# Nanobody designs against an eL8/eL30/eS12/Gadd45 domain protein

The target is a ribosomal protein eL8/eL30/eS12/Gadd45 domain-containing protein from the TACK group.

Target sequence: MSVVKKIEDVLPVISRTGKIVFGRNNVLWALKYEPNKIKLILLSKNTPPGLEEEISKILSRKELPIKVLKSRKSNLELGSLCRRPHSVSVVAIYDFGSAPLDEEVLNV

Starting nanobody, numbered sequentially along the chain: QVQLVESGGGLVQPRGSLRLSCAASGFTELLIGMSWYRQAPGKEREMVSTIEYYDGETNYSDSVKGRFTISRDNAKNTVYLHMNSLKPEDTAVYYCNAKLSPENPWGQGTQVTVSS

All structures and outcomes here are computed predictions, and none was tested experimentally.

## 1. Glu57→Ser

With Glu57→Ser, predicted affinity for the target improved. Neither side chain made a steady target contact from this CDR2 position, so the contacts did not explain the gain. The mutation was carried forward into the baseline.

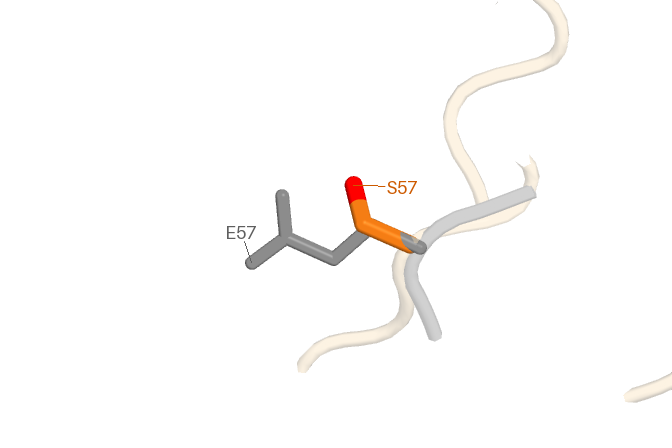
Glu57→Ser, with no target residue near enough to draw; close-ups show old side chains in gray, new ones in orange and target residues in blue. In every panel, a dashed line is a polar contact in that particular model; the discussion ignores those that don't recur across predictions.

## 2. Ile32→Leu

Ile32→Leu, applied to the baseline, yielded a looser predicted binder. Both residues lay against the target's helical Ser56 and Leu59, but the neighboring CDR1 residue Leu30 lost contact with target Glu52. Moving the side-chain branch may have disturbed how the loop sat.

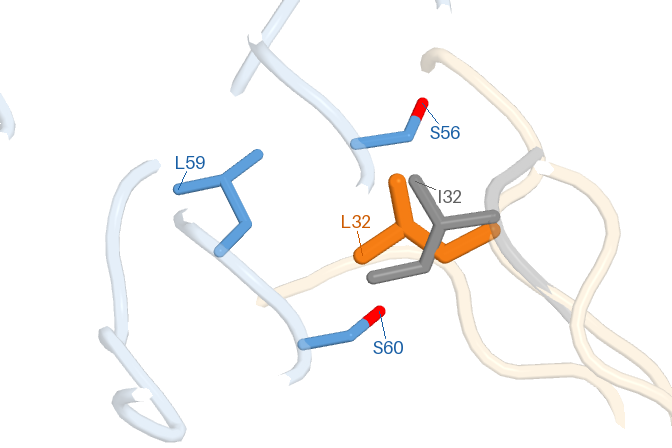
Ile32→Leu beside target Ser56, Leu59 and Ser60.

## 3. Thr28→Val

Thr28→Val yielded a binder predicted to grip the target far less firmly than the baseline. In CDR1, Thr28 had touched target Val4 and formed a backbone-to-backbone hydrogen bond with target Lys70. The variant could not be placed reliably. Valine is similar in shape but lacks the hydroxyl, which may have supported the local conformation.

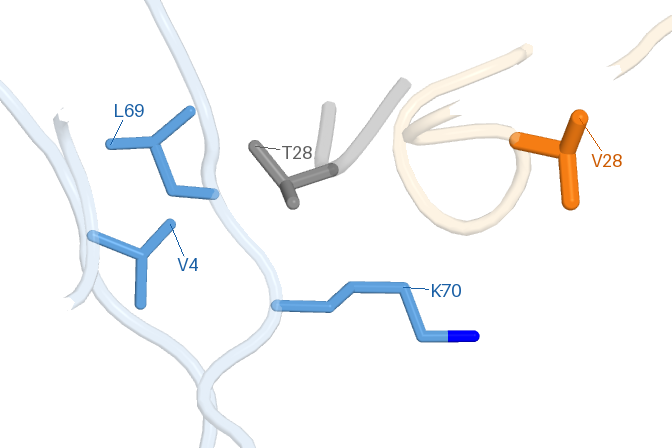
Thr28→Val overlaid on the baseline pose, with target Val4, Leu69 and Lys70.

## 4. Leu30→Ile/Leu31→Val

For Leu30→Ile/Leu31→Val, the binding prediction weakened. Ile30 kept its contacts with target Glu52 and Val68, including the backbone hydrogen bond, but lost target Leu43. Val31 grazed target Ser56, where Leu31 had made no steady contact, and binder Ile32 traded target Ser56 for Ser60. Either CDR1 mutation could have been responsible.

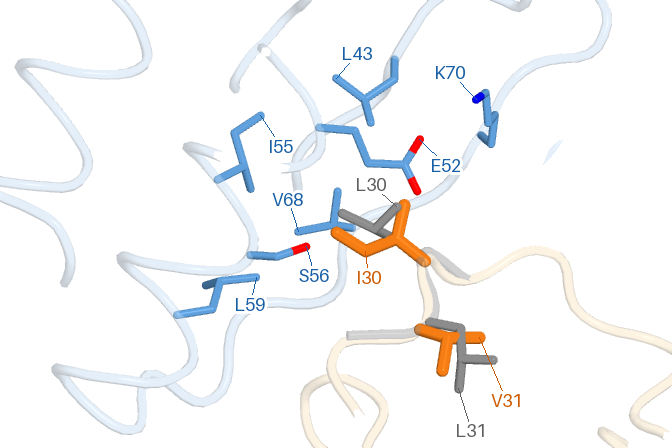
Leu30→Ile/Leu31→Val near target Leu43, Glu52, Ser56 and Val68.

## 5. Leu30→Ile/Ile32→Leu

With Leu30→Ile/Ile32→Leu, predicted affinity worsened. Ile30 again fell short of target Leu43, while Leu32 retained target Ser56 and Leu59. In CDR2, Tyr54 lost target Glu53. Ile32→Leu had already been unfavorable alone, so this design said little about position 30.

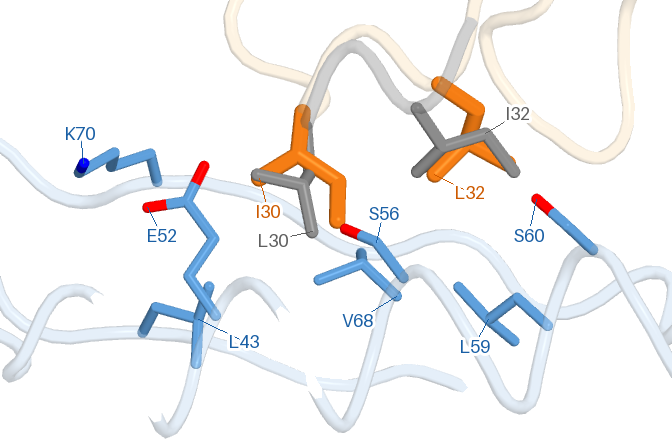
Leu30→Ile/Ile32→Leu among target Leu43, Ser56, Leu59 and Val68.

## 6. Leu30→Ile/Pro102→Gly

Leu30→Ile/Pro102→Gly yielded a tighter predicted binder and became the baseline, retaining Ser57. Ile30 gave up target Leu43 but now nestled between the target's helix (Glu52, Ile55, Ser56, Leu59) and strand (Val68, Lys70). Binder Leu31 gained a backbone hydrogen bond to target Ser56, Ile32 reached target Ser60, and Glu29 gained packing against target Lys67.

In CDR3, Pro102 had rested on target Pro65 and Lys67, whereas Gly102 only brushed Lys67. Binder Ser101 lost its hydrogen bonds to the backbone of target Leu64 and Ile66. Glycine's flexibility may have let CDR1 settle more closely, but neither mutation was tested alone.

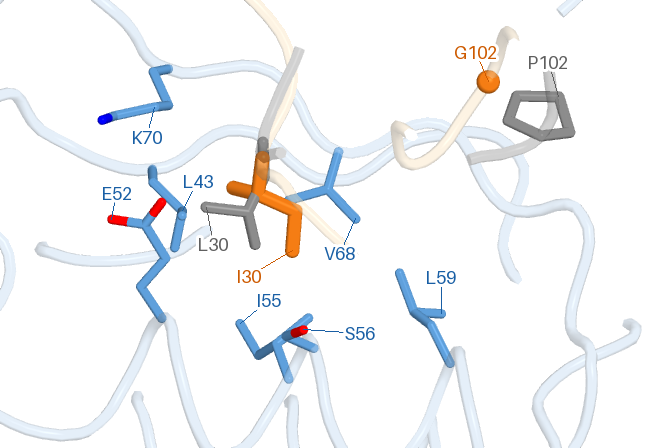
Leu30→Ile/Pro102→Gly, with target Glu52, Ile55, Ser56, Leu59, Val68 and Lys70.

## 7. Glu29→Trp/Tyr53→Asn

Glu29→Trp/Tyr53→Asn yielded a binder expected to hold the target less firmly than the baseline. Trp29 kept the glutamate's contacts with target Lys67 and Leu69 and added Val3 and Leu40. In CDR2, Tyr53 had covered target Glu53 and Ser56, but Asn53 only skimmed Ser56. Binder Ile30 also lost target Ile55, and binder Tyr54 lost its hydrogen bond to target Arg61. Tryptophan's extra reach apparently did not offset these losses.

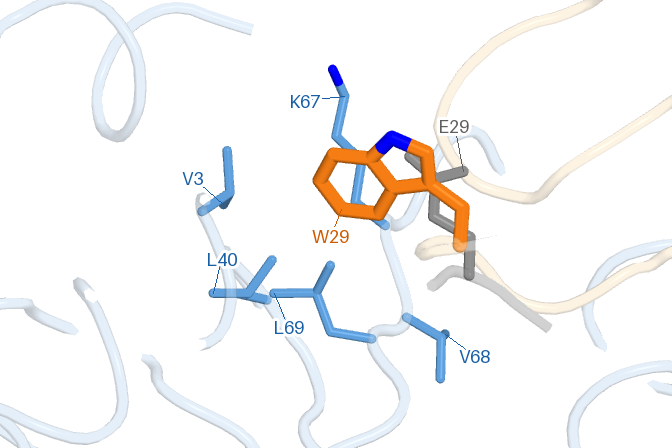
Glu29→Trp near target Val3, Leu40, Lys67 and Leu69.

## 8. Ile30→Pro/Tyr54→Asn

For Ile30→Pro/Tyr54→Asn, predicted binding weakened sharply, and no dependable pose emerged. Proline lacks an amide hydrogen and could have broken the backbone pairing between Ile30 and target Val68. Asparagine lacks the ring that Tyr54 laid across target Glu53, Ser56 and Lys57. Either change might have been enough.

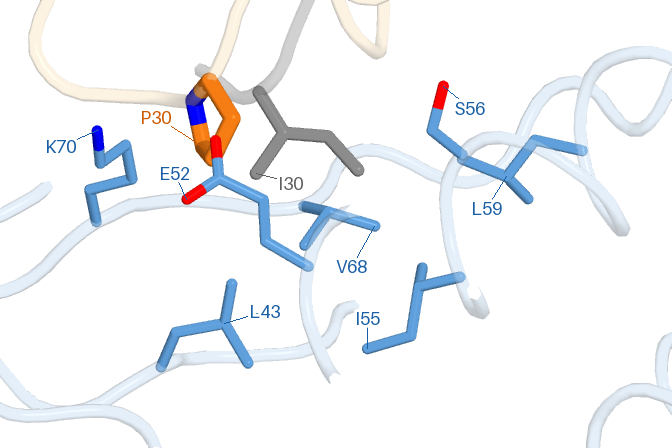
Ile30→Pro superimposed on the baseline pose, with target Ile55, Leu59 and Val68.

## 9. Glu52→Gln

With the binder's Glu52→Gln, predicted affinity worsened. Both CDR2 side chains hydrogen-bonded to target Ser60, so the contacts alone gave no explanation. A charged carboxylate may have been the stronger acceptor, or better suited to a helix bearing target Lys57 and Arg61.

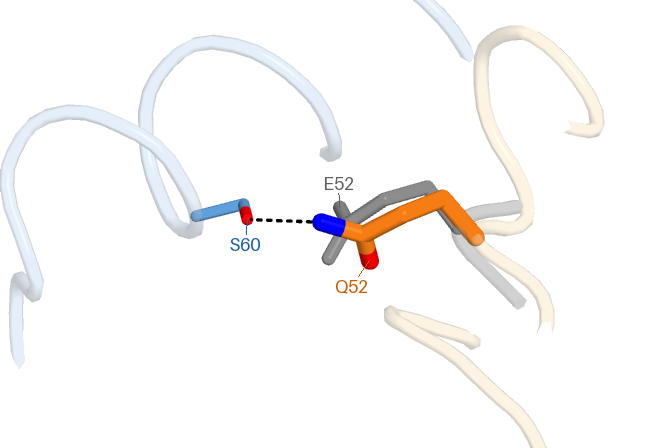
Binder Glu52→Gln beside target Ser60.

## 10. Ile32→Leu

Ile32→Leu, applied to the current baseline, yielded a much looser predicted binder. Leu32 kept target Ser56 and Leu59 but lost Ser60, which binder Tyr54 now touched. Binder Ile30 lost target Ile55, and the hydrogen bonds from binder Leu31 to target Ser56 and from binder Glu52 to target Ser60 disappeared. Isoleucine's shape seemed to help position both loops on the helix.

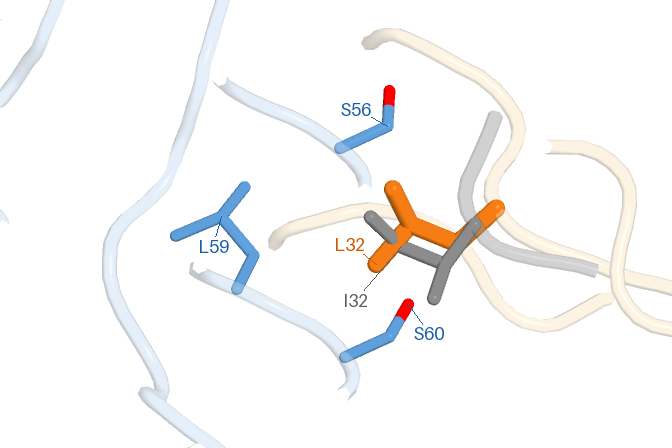
Ile32→Leu with target Ser56, Leu59 and Ser60.

## 11. Glu29→Asp/Tyr54→Arg

Glu29→Asp/Tyr54→Arg yielded a binder with a far weaker predicted grip and no well-defined position on the target. The shorter aspartate may not have spanned target Lys67 and Leu69 as glutamate had. Arginine removed Tyr54's ring and brought positive charge toward target Lys57 and Arg61, a possible source of repulsion. The two effects were not separated.

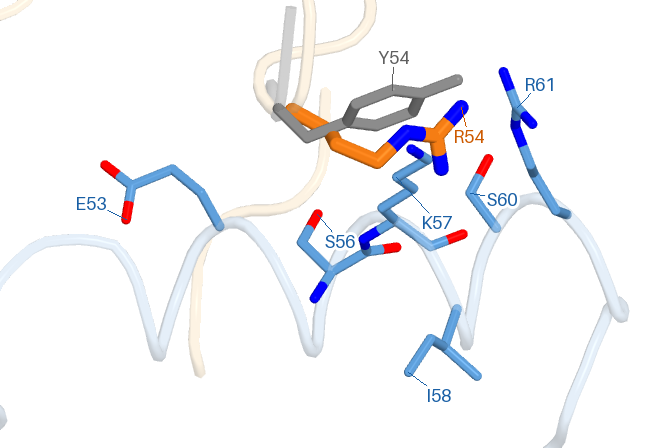
Tyr54→Arg laid over the baseline pose, near target Glu53, Ser56, Lys57 and Arg61.

## 12. Leu31→Val

For Leu31→Val, the binding prediction weakened. The backbone hydrogen bond to target Ser56 gave way to a faint touch, and binder Tyr53 lost target Glu53. Valine branches close to the backbone and may have altered CDR1's shape, which would also fit design 4.

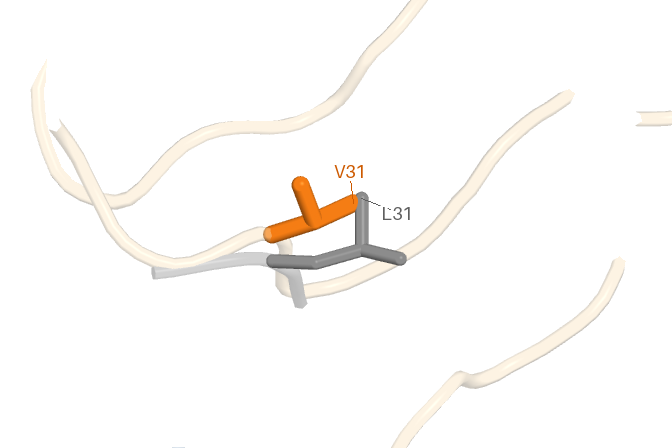
Leu31→Val, with no target residue close enough to be shown.

## 13. Leu31→Arg/Ile32→Tyr

With Leu31→Arg/Ile32→Tyr, predicted affinity worsened greatly, and the binder's placement became uncertain. Leu31 had hydrogen-bonded through its backbone to target Ser56, while Ile32 had fitted against target Ser56, Leu59 and Ser60. A bulky ring may have crowded that site, though the arginine could also have disturbed the loop.

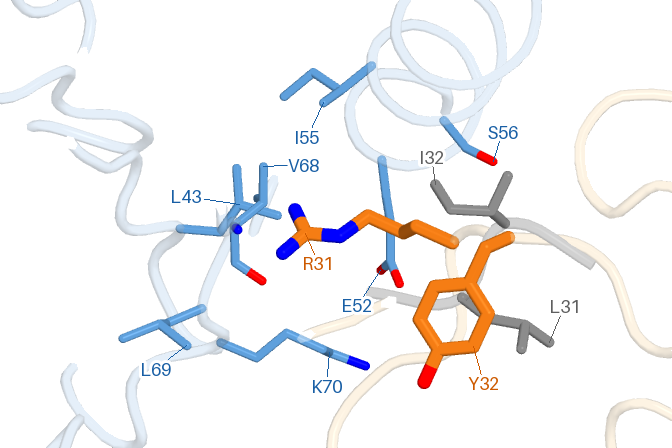
Leu31→Arg/Ile32→Tyr overlaid on the baseline pose, near target Glu52, Ile55, Ser56 and Val68.

## 14. Ser101→Glu

Ser101→Glu, applied alone, yielded a far looser predicted binder without a reliable pose. In the baseline, this CDR3 serine sat against target Lys67 and Val68 and hydrogen-bonded to the Val68 backbone. Glutamate is longer and its carboxylate cannot donate a hydrogen bond, so it probably fitted the strand edge poorly despite the nearby lysine.

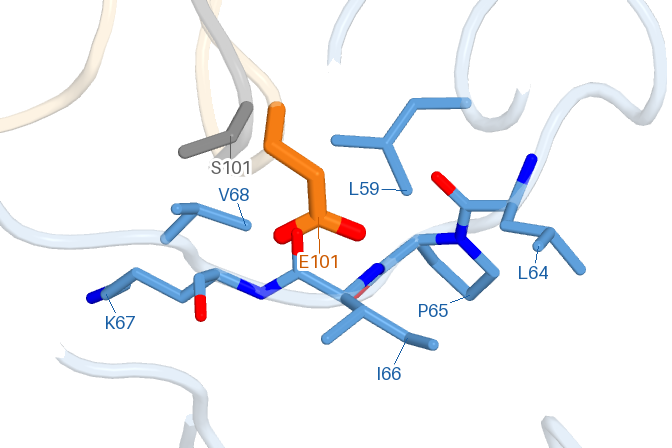
Ser101→Glu superimposed on the baseline pose, beside target Ile66, Lys67 and Val68.

## 15. Tyr53→Ile/Tyr54→Phe

Tyr53→Ile/Tyr54→Phe yielded a binder predicted to grip much less firmly than the baseline. Ile53 made no lasting contact where tyrosine had covered target Glu53 and Ser56. Phe54 kept only target Lys57, losing Glu53, Ser56 and the hydrogen bond to Arg61. Binder Leu31 and Ile32 also lost their hold on target Ser56. This polar helix face appeared to suit hydroxyl-bearing rings, although neither tyrosine was replaced alone.

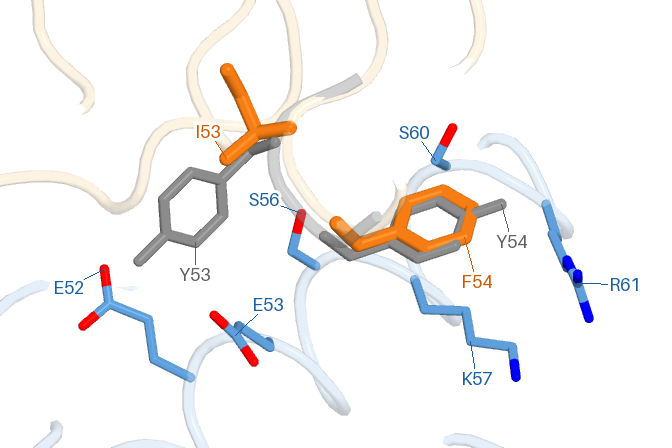
Tyr53→Ile/Tyr54→Phe facing target Glu53, Ser56, Lys57 and Arg61.

## 16. Ile30→Leu/Gly33→Ser

For Ile30→Leu/Gly33→Ser, predicted binding was essentially unchanged, and the baseline stayed. Leu30 lost target Leu59 and Lys70 but kept Glu52, Ile55, Ser56 and the backbone pairing with Val68. Position 33 in CDR1 made no steady contact either way, while binder Tyr53 gained a hydrogen bond to target Glu52. Leucine thus seemed acceptable at position 30, at least alongside Ser33.

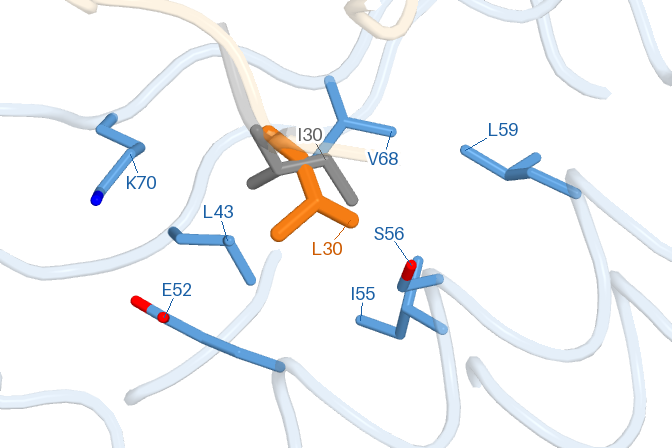
Ile30→Leu among target Glu52, Ile55, Ser56, Leu59 and Val68.

## 17. Ile30→Leu/Ile32→Leu

With Ile30→Leu/Ile32→Leu, predicted affinity fell steeply. Leu30 retained only target Ser56 and Val68, and Leu32 lost target Ser60, which binder Tyr54 picked up. Binder Leu31 lost its hydrogen bond, and both binder Tyr53 and Tyr54 left target Glu53. Given designs 10 and 16, Leu32 was the likelier cause.

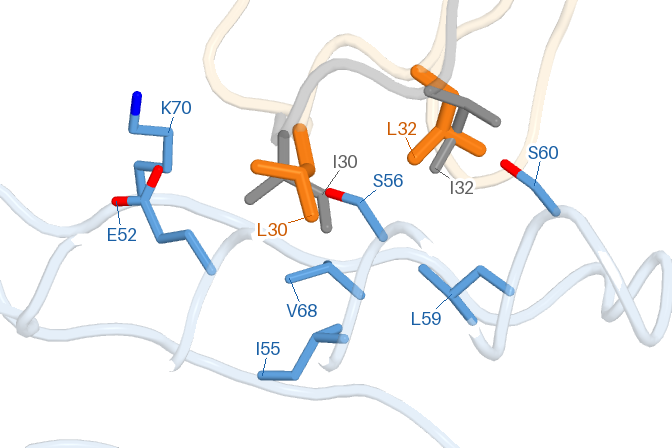
Ile30→Leu/Ile32→Leu near target Ser56, Leu59, Ser60 and Val68.

## 18. Tyr53→Leu/Ser101→Glu

Tyr53→Leu/Ser101→Glu yielded a much looser predicted binder that could not be positioned with confidence. The mutations removed the ring over target Glu53 and Ser56 and the hydroxyl beside target Val68. Ser101→Glu alone had given the same result, so the leucine's effect remained unknown.

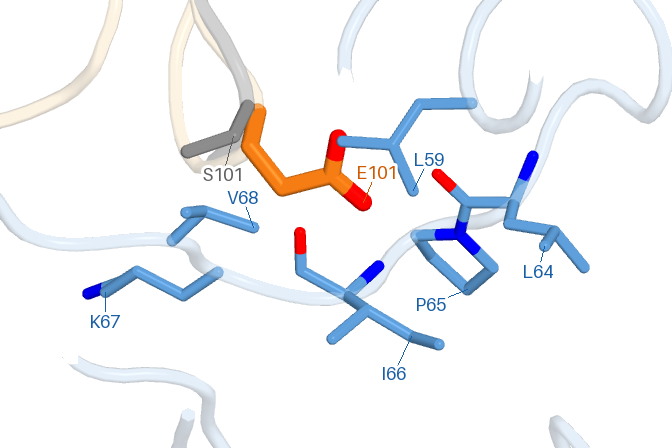
Ser101→Glu laid over the baseline pose, with target Pro65, Ile66, Lys67 and Val68.

## 19. Glu29→Tyr/Leu31→His

Glu29→Tyr/Leu31→His yielded a binder with a far weaker expected grip than the baseline. Tyr29 made no steady contact where glutamate had lain on target Lys67 and Leu69. His31 lost the backbone hydrogen bond and only grazed target Glu52 and Ser56. CDR1 appeared to loosen from both strand and helix, with each mutation's share unresolved.

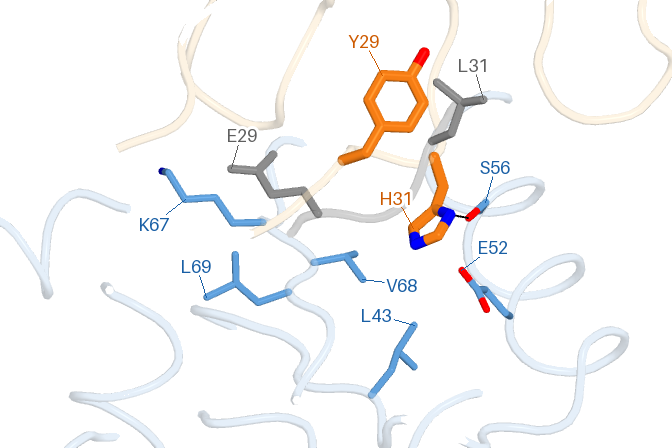
Glu29→Tyr/Leu31→His near target Glu52, Ser56, Lys67 and Leu69.

## The best design and what the target favors

Design 6 was the best overall, carrying Leu30→Ile/Glu57→Ser/Pro102→Gly. It was predicted to bind far better than the starting nanobody, with a confidently modelled interface.

Final sequence: QVQLVESGGGLVQPRGSLRLSCAASGFTEILIGMSWYRQAPGKEREMVSTIEYYDGSTNYSDSVKGRFTISRDNAKNTVYLHMNSLKPEDTAVYYCNAKLSGENPWGQGTQVTVSS

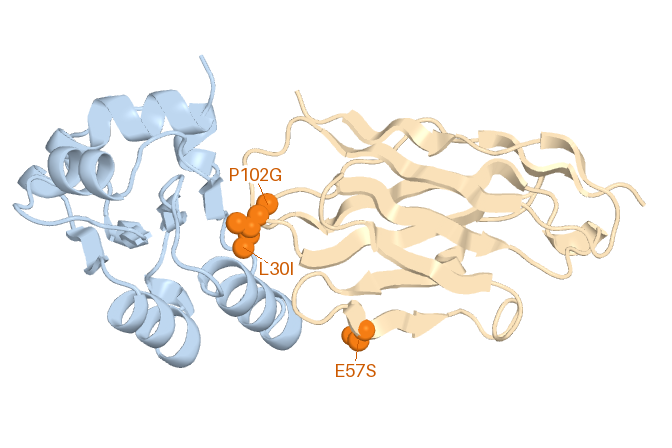
The whole final complex, with the target in pale blue, the binder in pale orange and side chains that differ from the start as orange spheres.

The predictions favored a CDR1 that paired with the target's strand while packing against its helix. Binder Thr28 and Ile30 made the backbone bonds to target Lys70 and Val68. Position 30 suited a branched aliphatic residue, with no clear advantage for isoleucine over leucine. Position 32 was stricter, preferring isoleucine against target Ser56, Leu59 and Ser60. Leucine was favored at 31, as was glutamate at 29, though the latter was only changed in pairs.

In CDR2, the predictions favored glutamate at 52 facing target Ser60 and, from paired mutations, tyrosines at 53 and 54 along the helix. In CDR3, they favored a small hydrogen-bonding serine at 101 against target Val68. Binder Ser57 and Gly102 belonged to the improved designs despite little or no direct contact.

The clearest binder substitutions to avoid, each predicted to be unfavorable alone, were valine at 28 or 31, leucine at 32, glutamine at 52 and glutamate at 101.